The starting design is a 94-residue minibinder that lays its third and fourth helices against the lipoyl-binding domain of glycine cleavage system H protein from Micrococcus luteus.

Starting design: SSSFKAFRIRYLLDQAGQSSDPEEIRRLAREVLRILEEIVEAGVPFSELEGKEEIKGKLAPLLLELNRRGDQGDPEAKELFDRLRKIIREMVKQ

Target: TVRVGITDFAQDALGDVVYVDLPEVGTEVTAGTAVGEVESTKSVSDIYAPVSGTVAAVNDELDGEPGLVNSAPYEGGWLFEIT

Modelled complex:
Amino acid sequence: TVRVGITDFAQDALGDVVYVDLPEVGTEVTAGTAVGEVESTKSVSDIYAPVSGTVAAVNDELDGEPGLVNSAPYEGGWLFEIT
Amino acid sequence: SSSFKAFRIRYLLDQAGQSSDPEEIRRLAREVLRILEEIVEAGVPFSELEGKEEIKGKLAPLLLELNRRGDQGDPEAKELFDRLRKIIREMVKQ
């Protein structure tokens, strides 16, 4: 199981995150393809699958607190998991 | 007229940021959306919108509020959120 988040460099580029578009649990994904987006006041950034597999979980906290993606990417700001 | 629309958007967003009344916030969001959609319909690119960065910055807290209300079962807030989110995506790309 691989947990996906953003890099430290991407945090500086995002500005205020307003929405995170994540794949649904059960979606099949292919390594290297865009599977979602982080929407902010500075950019719309693609989220890429690092490995192929099936989306096993998504971070439900991001619906109410999308800024966690940027402010706590290694803790509560994780995006989704691939199995 | 485009400059006047930009001024009116900023004014409405300032009012929304000062409001704690959910019905007033929805009304203000509807008016902002109407003006932004008029700009799109007129074929005016957002790169020409006066104060675009200020407008984007003021839209963010409004979007977050509408999303929270939509999650709590307010279907109009959800619709407004979805429509405004698409607009901010276009503003960011231009």

On binder helix 3, K56 and N67 hydrogen-bond to the target backbone at T41 and D63, respectively, while L63 rests on target V18 and L64 on target P66. Helix 4 sets F81, R85, R89 and V92 against target strands bearing Y19, E37, E39, S43 and V44, and against the target loop at T41 and K42.

All structures are computed, and every statement about binding is a prediction from the modeled interface rather than a measurement. Each mutant carries one replacement in the binder and is compared with the parent sequence, meaning the best design up to that point.

I88→P alters a helix 4 isoleucine that has no consistent contact with the target. The mutant is predicted to bind worse, and its position on the target is uncertain. Proline lacks the backbone NH needed for helical hydrogen bonding, so it probably distorts a helix that carries much of the interface.

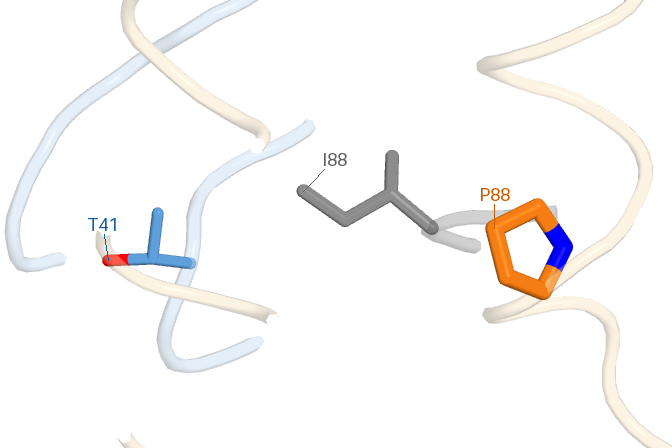
I88→P overlaid on the parent's pose near target T41, with the old side chain in gray, the new one in orange and the target in blue. Only one of the repeated predictions is pictured each time, with dashes for its possible hydrogen bonds; the discussion ignores those that don't recur across predictions.

R85→H replaces a helix 4 arginine that lies against target Y19 and E39 and forms a salt bridge with the latter. This is expected to reduce affinity. No reliable bound arrangement emerges, but histidine is shorter and mostly neutral, which would make the pairing with E39 hard to maintain.

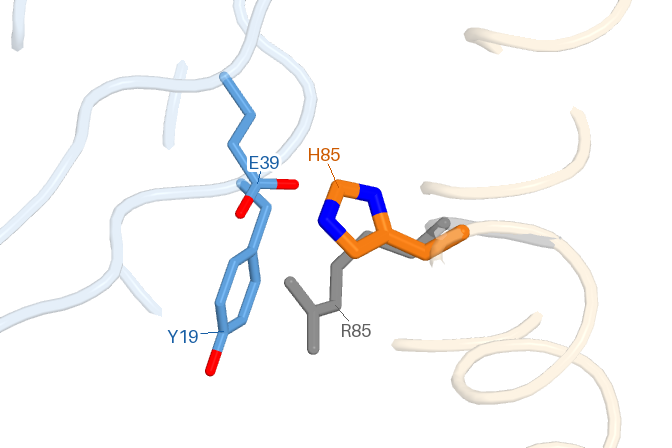
R85→H overlaid on the parent's pose, with target Y19 and E39.

One turn earlier on helix 4, F81→L changes the ring that leans on target Y19. The mutant underperforms in silico. Its contacts cannot be assigned with confidence; leucine is still hydrophobic, but may lack the reach and flat face that suit a tyrosine partner.

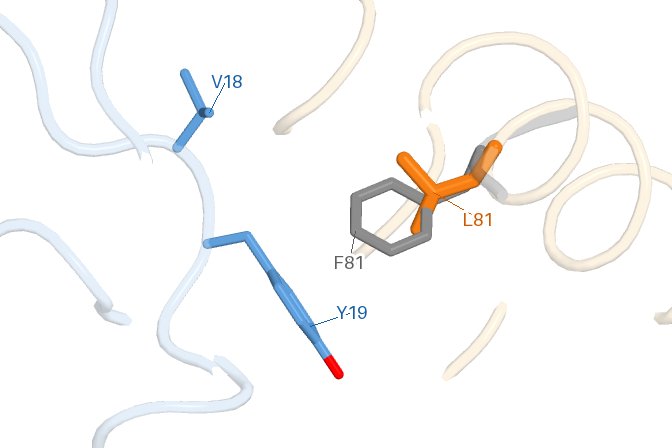
F81→L superimposed on the parent's pose beside target V18 and Y19.

R85→W puts tryptophan in place of the arginine that touches target Y19 and pairs with target E39. The replacement is predicted to impair binding, and the model settles on no dependable placement. An indole could in principle stack on tyrosine, but it is bulky and offers the glutamate no countercharge, which may account for the result.

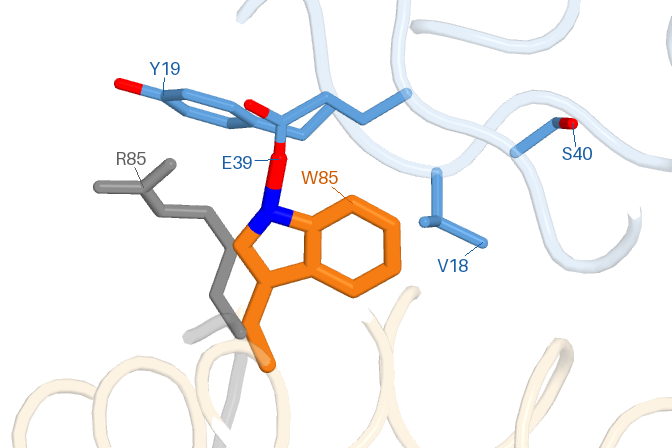
R85→W with target V18, Y19, E39 and S40.

On helix 3, L64→N exchanges the leucine that covers target P66 for an amide of similar size. It is predicted to destabilize the complex. The bound geometry is unresolved, though a polar group is plausibly a poor partner for the nonpolar proline ring. The starting design remains the parent sequence.

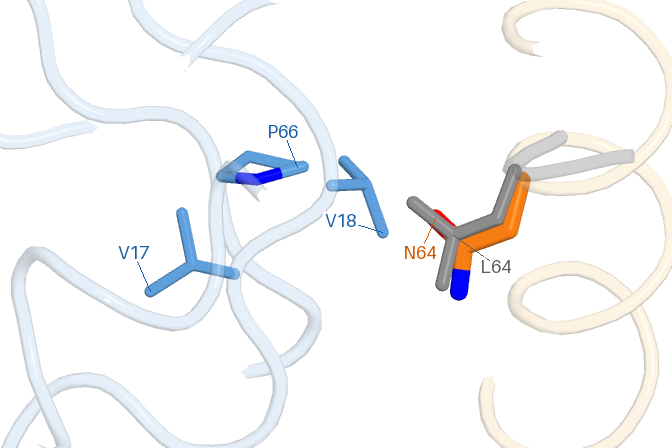
L64→N overlaid on the parent's pose, with target V17, V18 and P66.

D71→H changes a helix 3 aspartate that only grazes target D63 and G64. The mutant is predicted to bind far better. Histidine settles against both residues, which lie in a helical stretch of the target. The gain may come from removing a negative charge near D63, from laying a ring over the backbone that glycine leaves exposed, or from both. H71 is carried forward into the parent sequence.

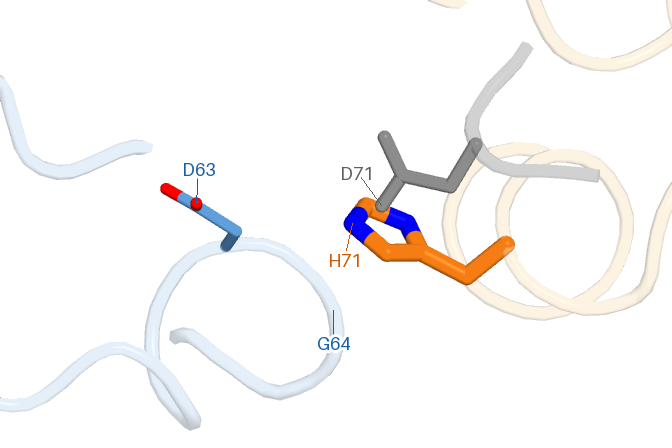
D71→H beside target D63 and G64.

Toward the other end of helix 3, K56→I replaces the lysine that hydrogen-bonds to the backbone of target T41. This is expected to enhance affinity. Isoleucine trades the hydrogen bond for packing against T41, and binder K93 picks up a contact with target V44. An exposed hydrogen bond from a flexible lysine competes with water, so nonpolar contact may be worth more here. The parent sequence now holds K56→I + D71→H.

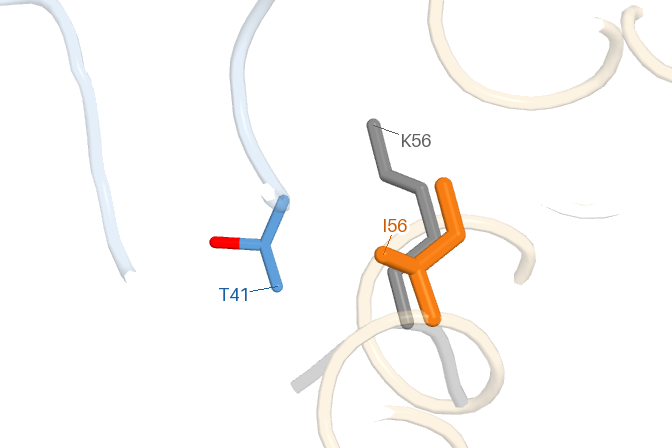
K56→I next to target T41.

R89→E reverses the charge of a helix 4 arginine that forms salt bridges with target E37 and E39 and lies across target V44. The mutant underperforms by a wide margin in silico and has no trustworthy placement. The likely cause is that a carboxylate facing these glutamates turns attraction into repulsion.

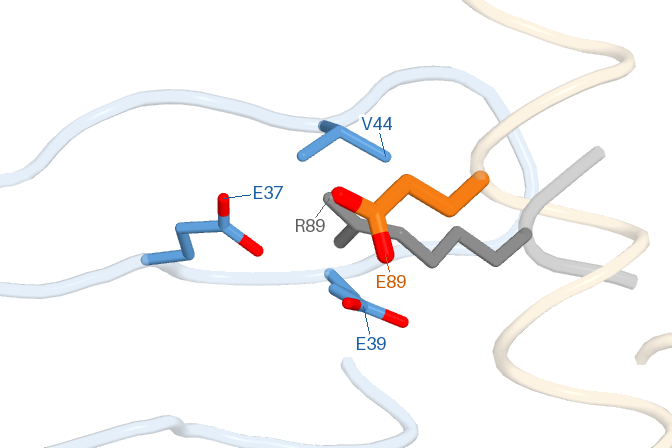
R89→E with target E37, E39 and V44.

V92→D affects the helix 4 valine that nestles against target T41, K42 and S43. It is predicted to impair binding severely, leaving the bound arrangement in doubt. Although target K42 is positively charged, any attraction to it probably fails to repay the lost packing and the cost of stripping water from aspartate.

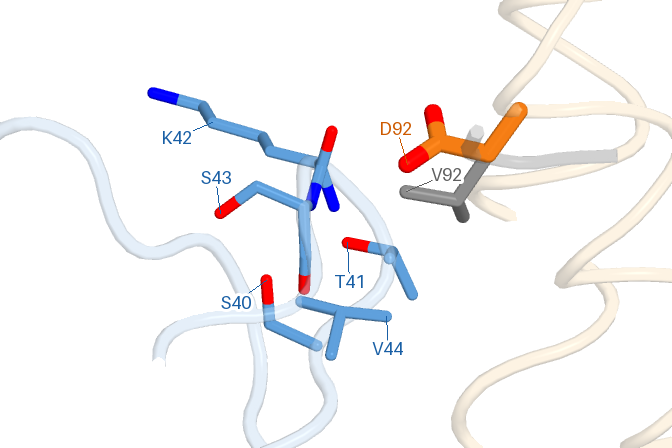
V92→D beside the target stretch from S40 to V44.

R85→Y substitutes tyrosine for the arginine that rests on target Y19 and pairs with target E39. The mutant is predicted to bind much worse. Its contacts remain undetermined, but as with histidine and tryptophan, a ring seems unable to stand in for a long, positively charged side chain.

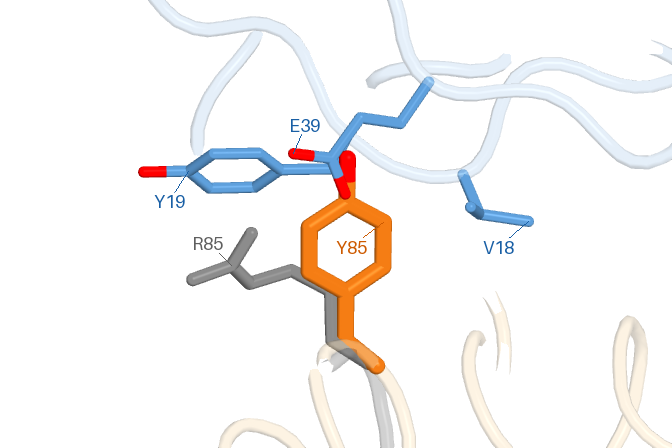
R85→Y superimposed on the parent's pose, with target V18, Y19 and E39.

A60→V enlarges a helix 3 alanine that just brushes target V18 and T41. The replacement is predicted to destabilize the complex. Valine does pack against V18, but binder L64 loses its contact with target P66. The branched side chain may prop the helix away from the surface, gaining one contact at the expense of another.

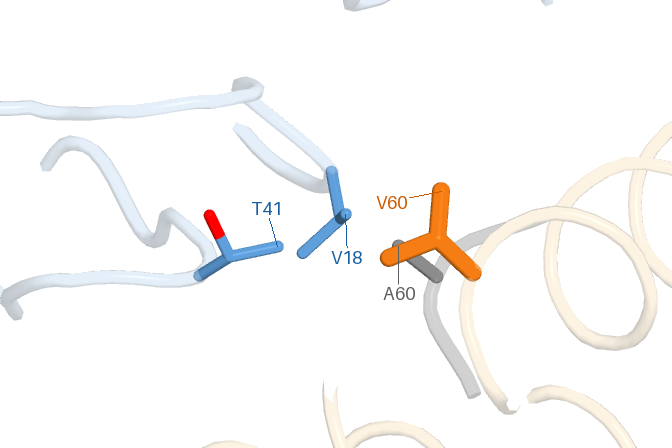
A60→V near target V18 and T41.

R89→N puts a short, neutral amide where arginine pairs with target E37 and E39 and touches target V44. This is expected to reduce affinity sharply. Asparagine still lies against E39 and V44 and hydrogen-bonds to E39, but the salt bridges are gone. Taken with the glutamate mutant, this suggests that the position depends on positive charge.

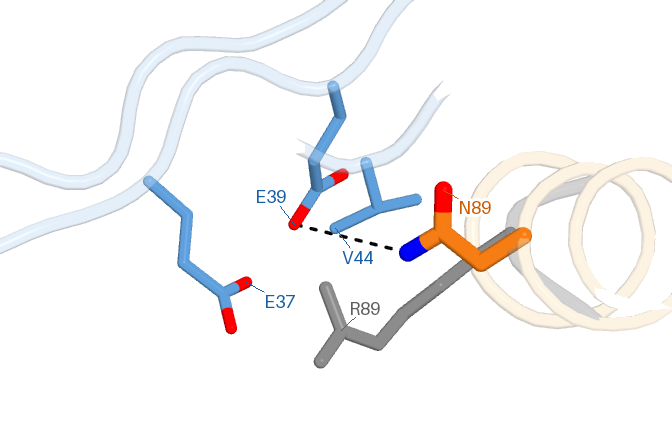
R89→N with target E37, E39 and V44.

I88→F introduces an aromatic ring at the helix 4 isoleucine that makes no lasting contact with the target. The mutant outperforms the parent sequence in silico. Phenylalanine reaches target V18, S40 and T41, and binder V92 gains a contact with target V44. The ring apparently fills space that isoleucine leaves open and, unlike proline, is compatible with the helix. The parent sequence becomes K56→I + D71→H + I88→F.

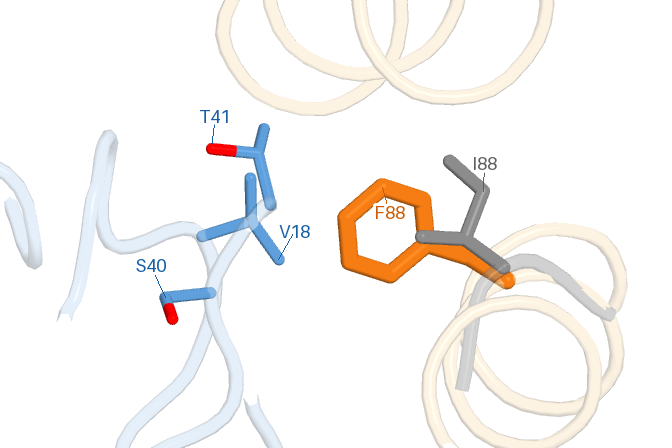
I88→F with target V18, S40 and T41.

N67→Y replaces the helix 3 asparagine that hydrogen-bonds to the backbone of target D63. The mutant is predicted to bind worse. Tyrosine spreads over target Y19, D63, G64 and P66 but gives up the hydrogen bond. Broader contact does not help here, perhaps because the site is better fitted by a compact polar side chain.

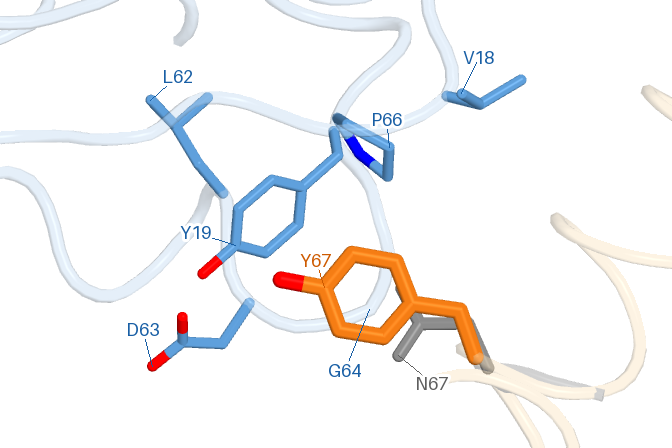
N67→Y among target residues including Y19, D63, G64 and P66.

R85→M places a long, uncharged side chain where arginine meets target Y19 and forms the salt bridge with target E39. It is predicted to destabilize the complex greatly. Methionine lies against target V18, Y19 and E39 without an ionic partner, and binder R89 loses both its salt bridge to target E37 and its contact with target V44. Length alone seems insufficient, and R85 may also help to hold R89 in position.

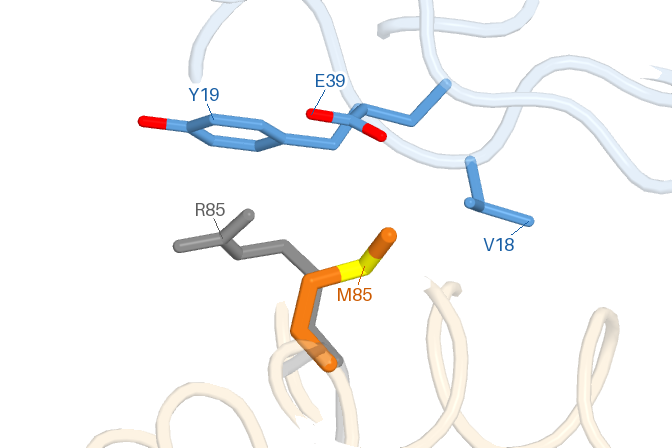
R85→M beside target V18, Y19 and E39.

With R85→E, the same arginine, supported by target Y19 and paired with target E39, becomes an acid. The mutant underperforms heavily in silico, and the model cannot place it reliably. Repulsion from E39 probably adds to the loss of positive charge common to all the replacements at this position.

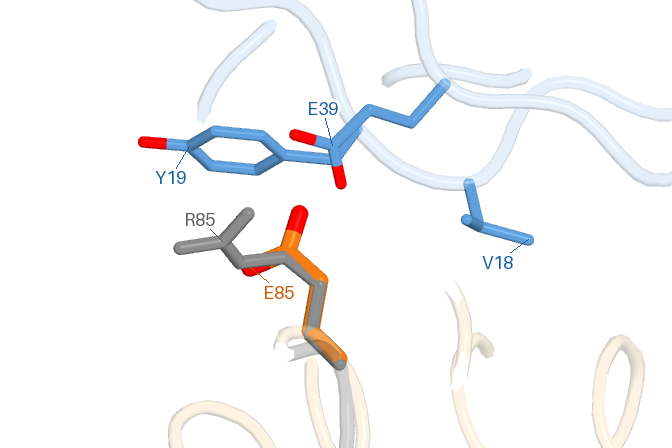
R85→E overlaid on the parent's pose, with target V18, Y19 and E39.

L63→V shortens the helix 3 leucine that sits on target V18. Predicted binding is essentially unchanged, and the parent sequence keeps its leucine. Valine hardly reaches V18, so this contact appears to contribute little, possibly because binder F88 also covers that residue.

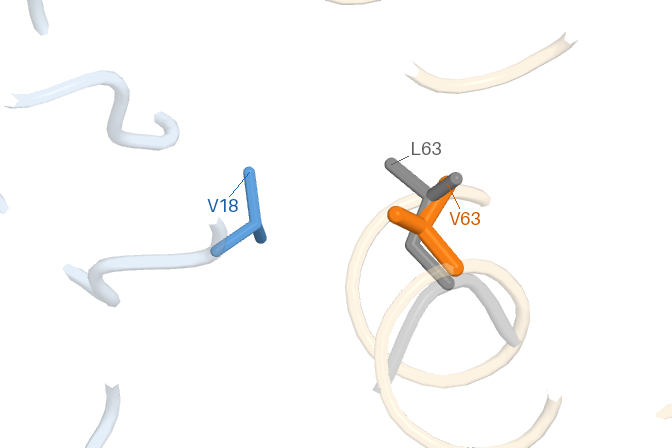
L63→V next to target V18.

N67→K exchanges the asparagine bonded to the backbone of target D63 for a longer, positively charged residue. The replacement is expected to reduce affinity substantially. Lysine keeps the hydrogen bond and lies against target D63 and P66, but binder H71 no longer packs against D63. As with tyrosine, the larger side chain may crowd the site, although the contacts alone do not explain so large an effect.

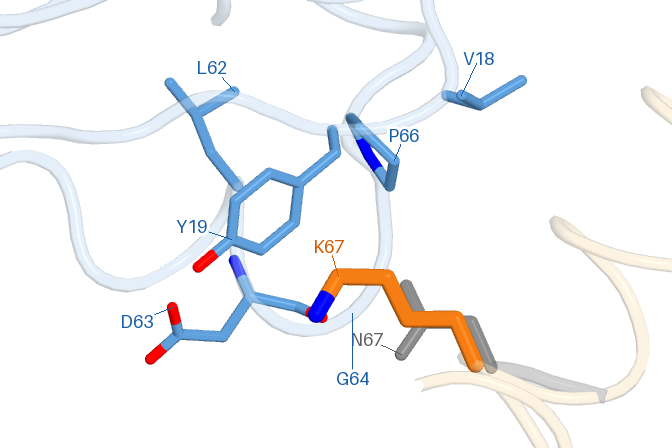
N67→K among target residues including D63, G64 and P66.

The best design in the series is K56→I + D71→H + I88→F. It is predicted to bind far better than the starting design, and its interface is modeled with confidence. In that model, binder H71 also hydrogen-bonds to the backbone of target D63.

Final design: SSSFKAFRIRYLLDQAGQSSDPEEIRRLAREVLRILEEIVEAGVPFSELEGKEEIIGKLAPLLLELNRRGHQGDPEAKELFDRLRKIFREMVKQ

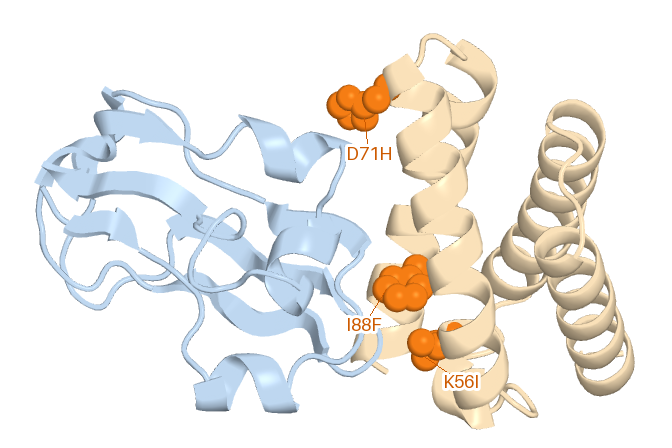
The whole final complex, with the target in pale blue, the binder in pale orange and the side chains from K56→I + D71→H + I88→F as orange spheres.

Against this target, the predictions favor a binder that meets the acidic strand at E37 and E39 with long, positively charged side chains. Binder R85 and R89 fill that role, and every replacement tried at either position underperforms in silico. Around them, helix 4 does best with hydrophobic residues: phenylalanine at 81 against target Y19, phenylalanine at 88 reaching target V18, S40 and T41, and valine at 92 beside the target's T41 loop.

On helix 3, the predictions favor nonpolar side chains at 56 and 64, facing target T41 and P66. Near target D63 and G64 they prefer a compact hydrogen-bonding asparagine at binder position 67 and histidine rather than aspartate at 71. Binder position 60 is better left small, while 63 accepts leucine or valine.

The changes to avoid in the binder are loss of positive charge at 85 or 89, acids at 71 or 92, a polar residue at 64, proline within helix 4, and extra bulk at 60 or 67, where new modeled contacts come at the cost of existing ones.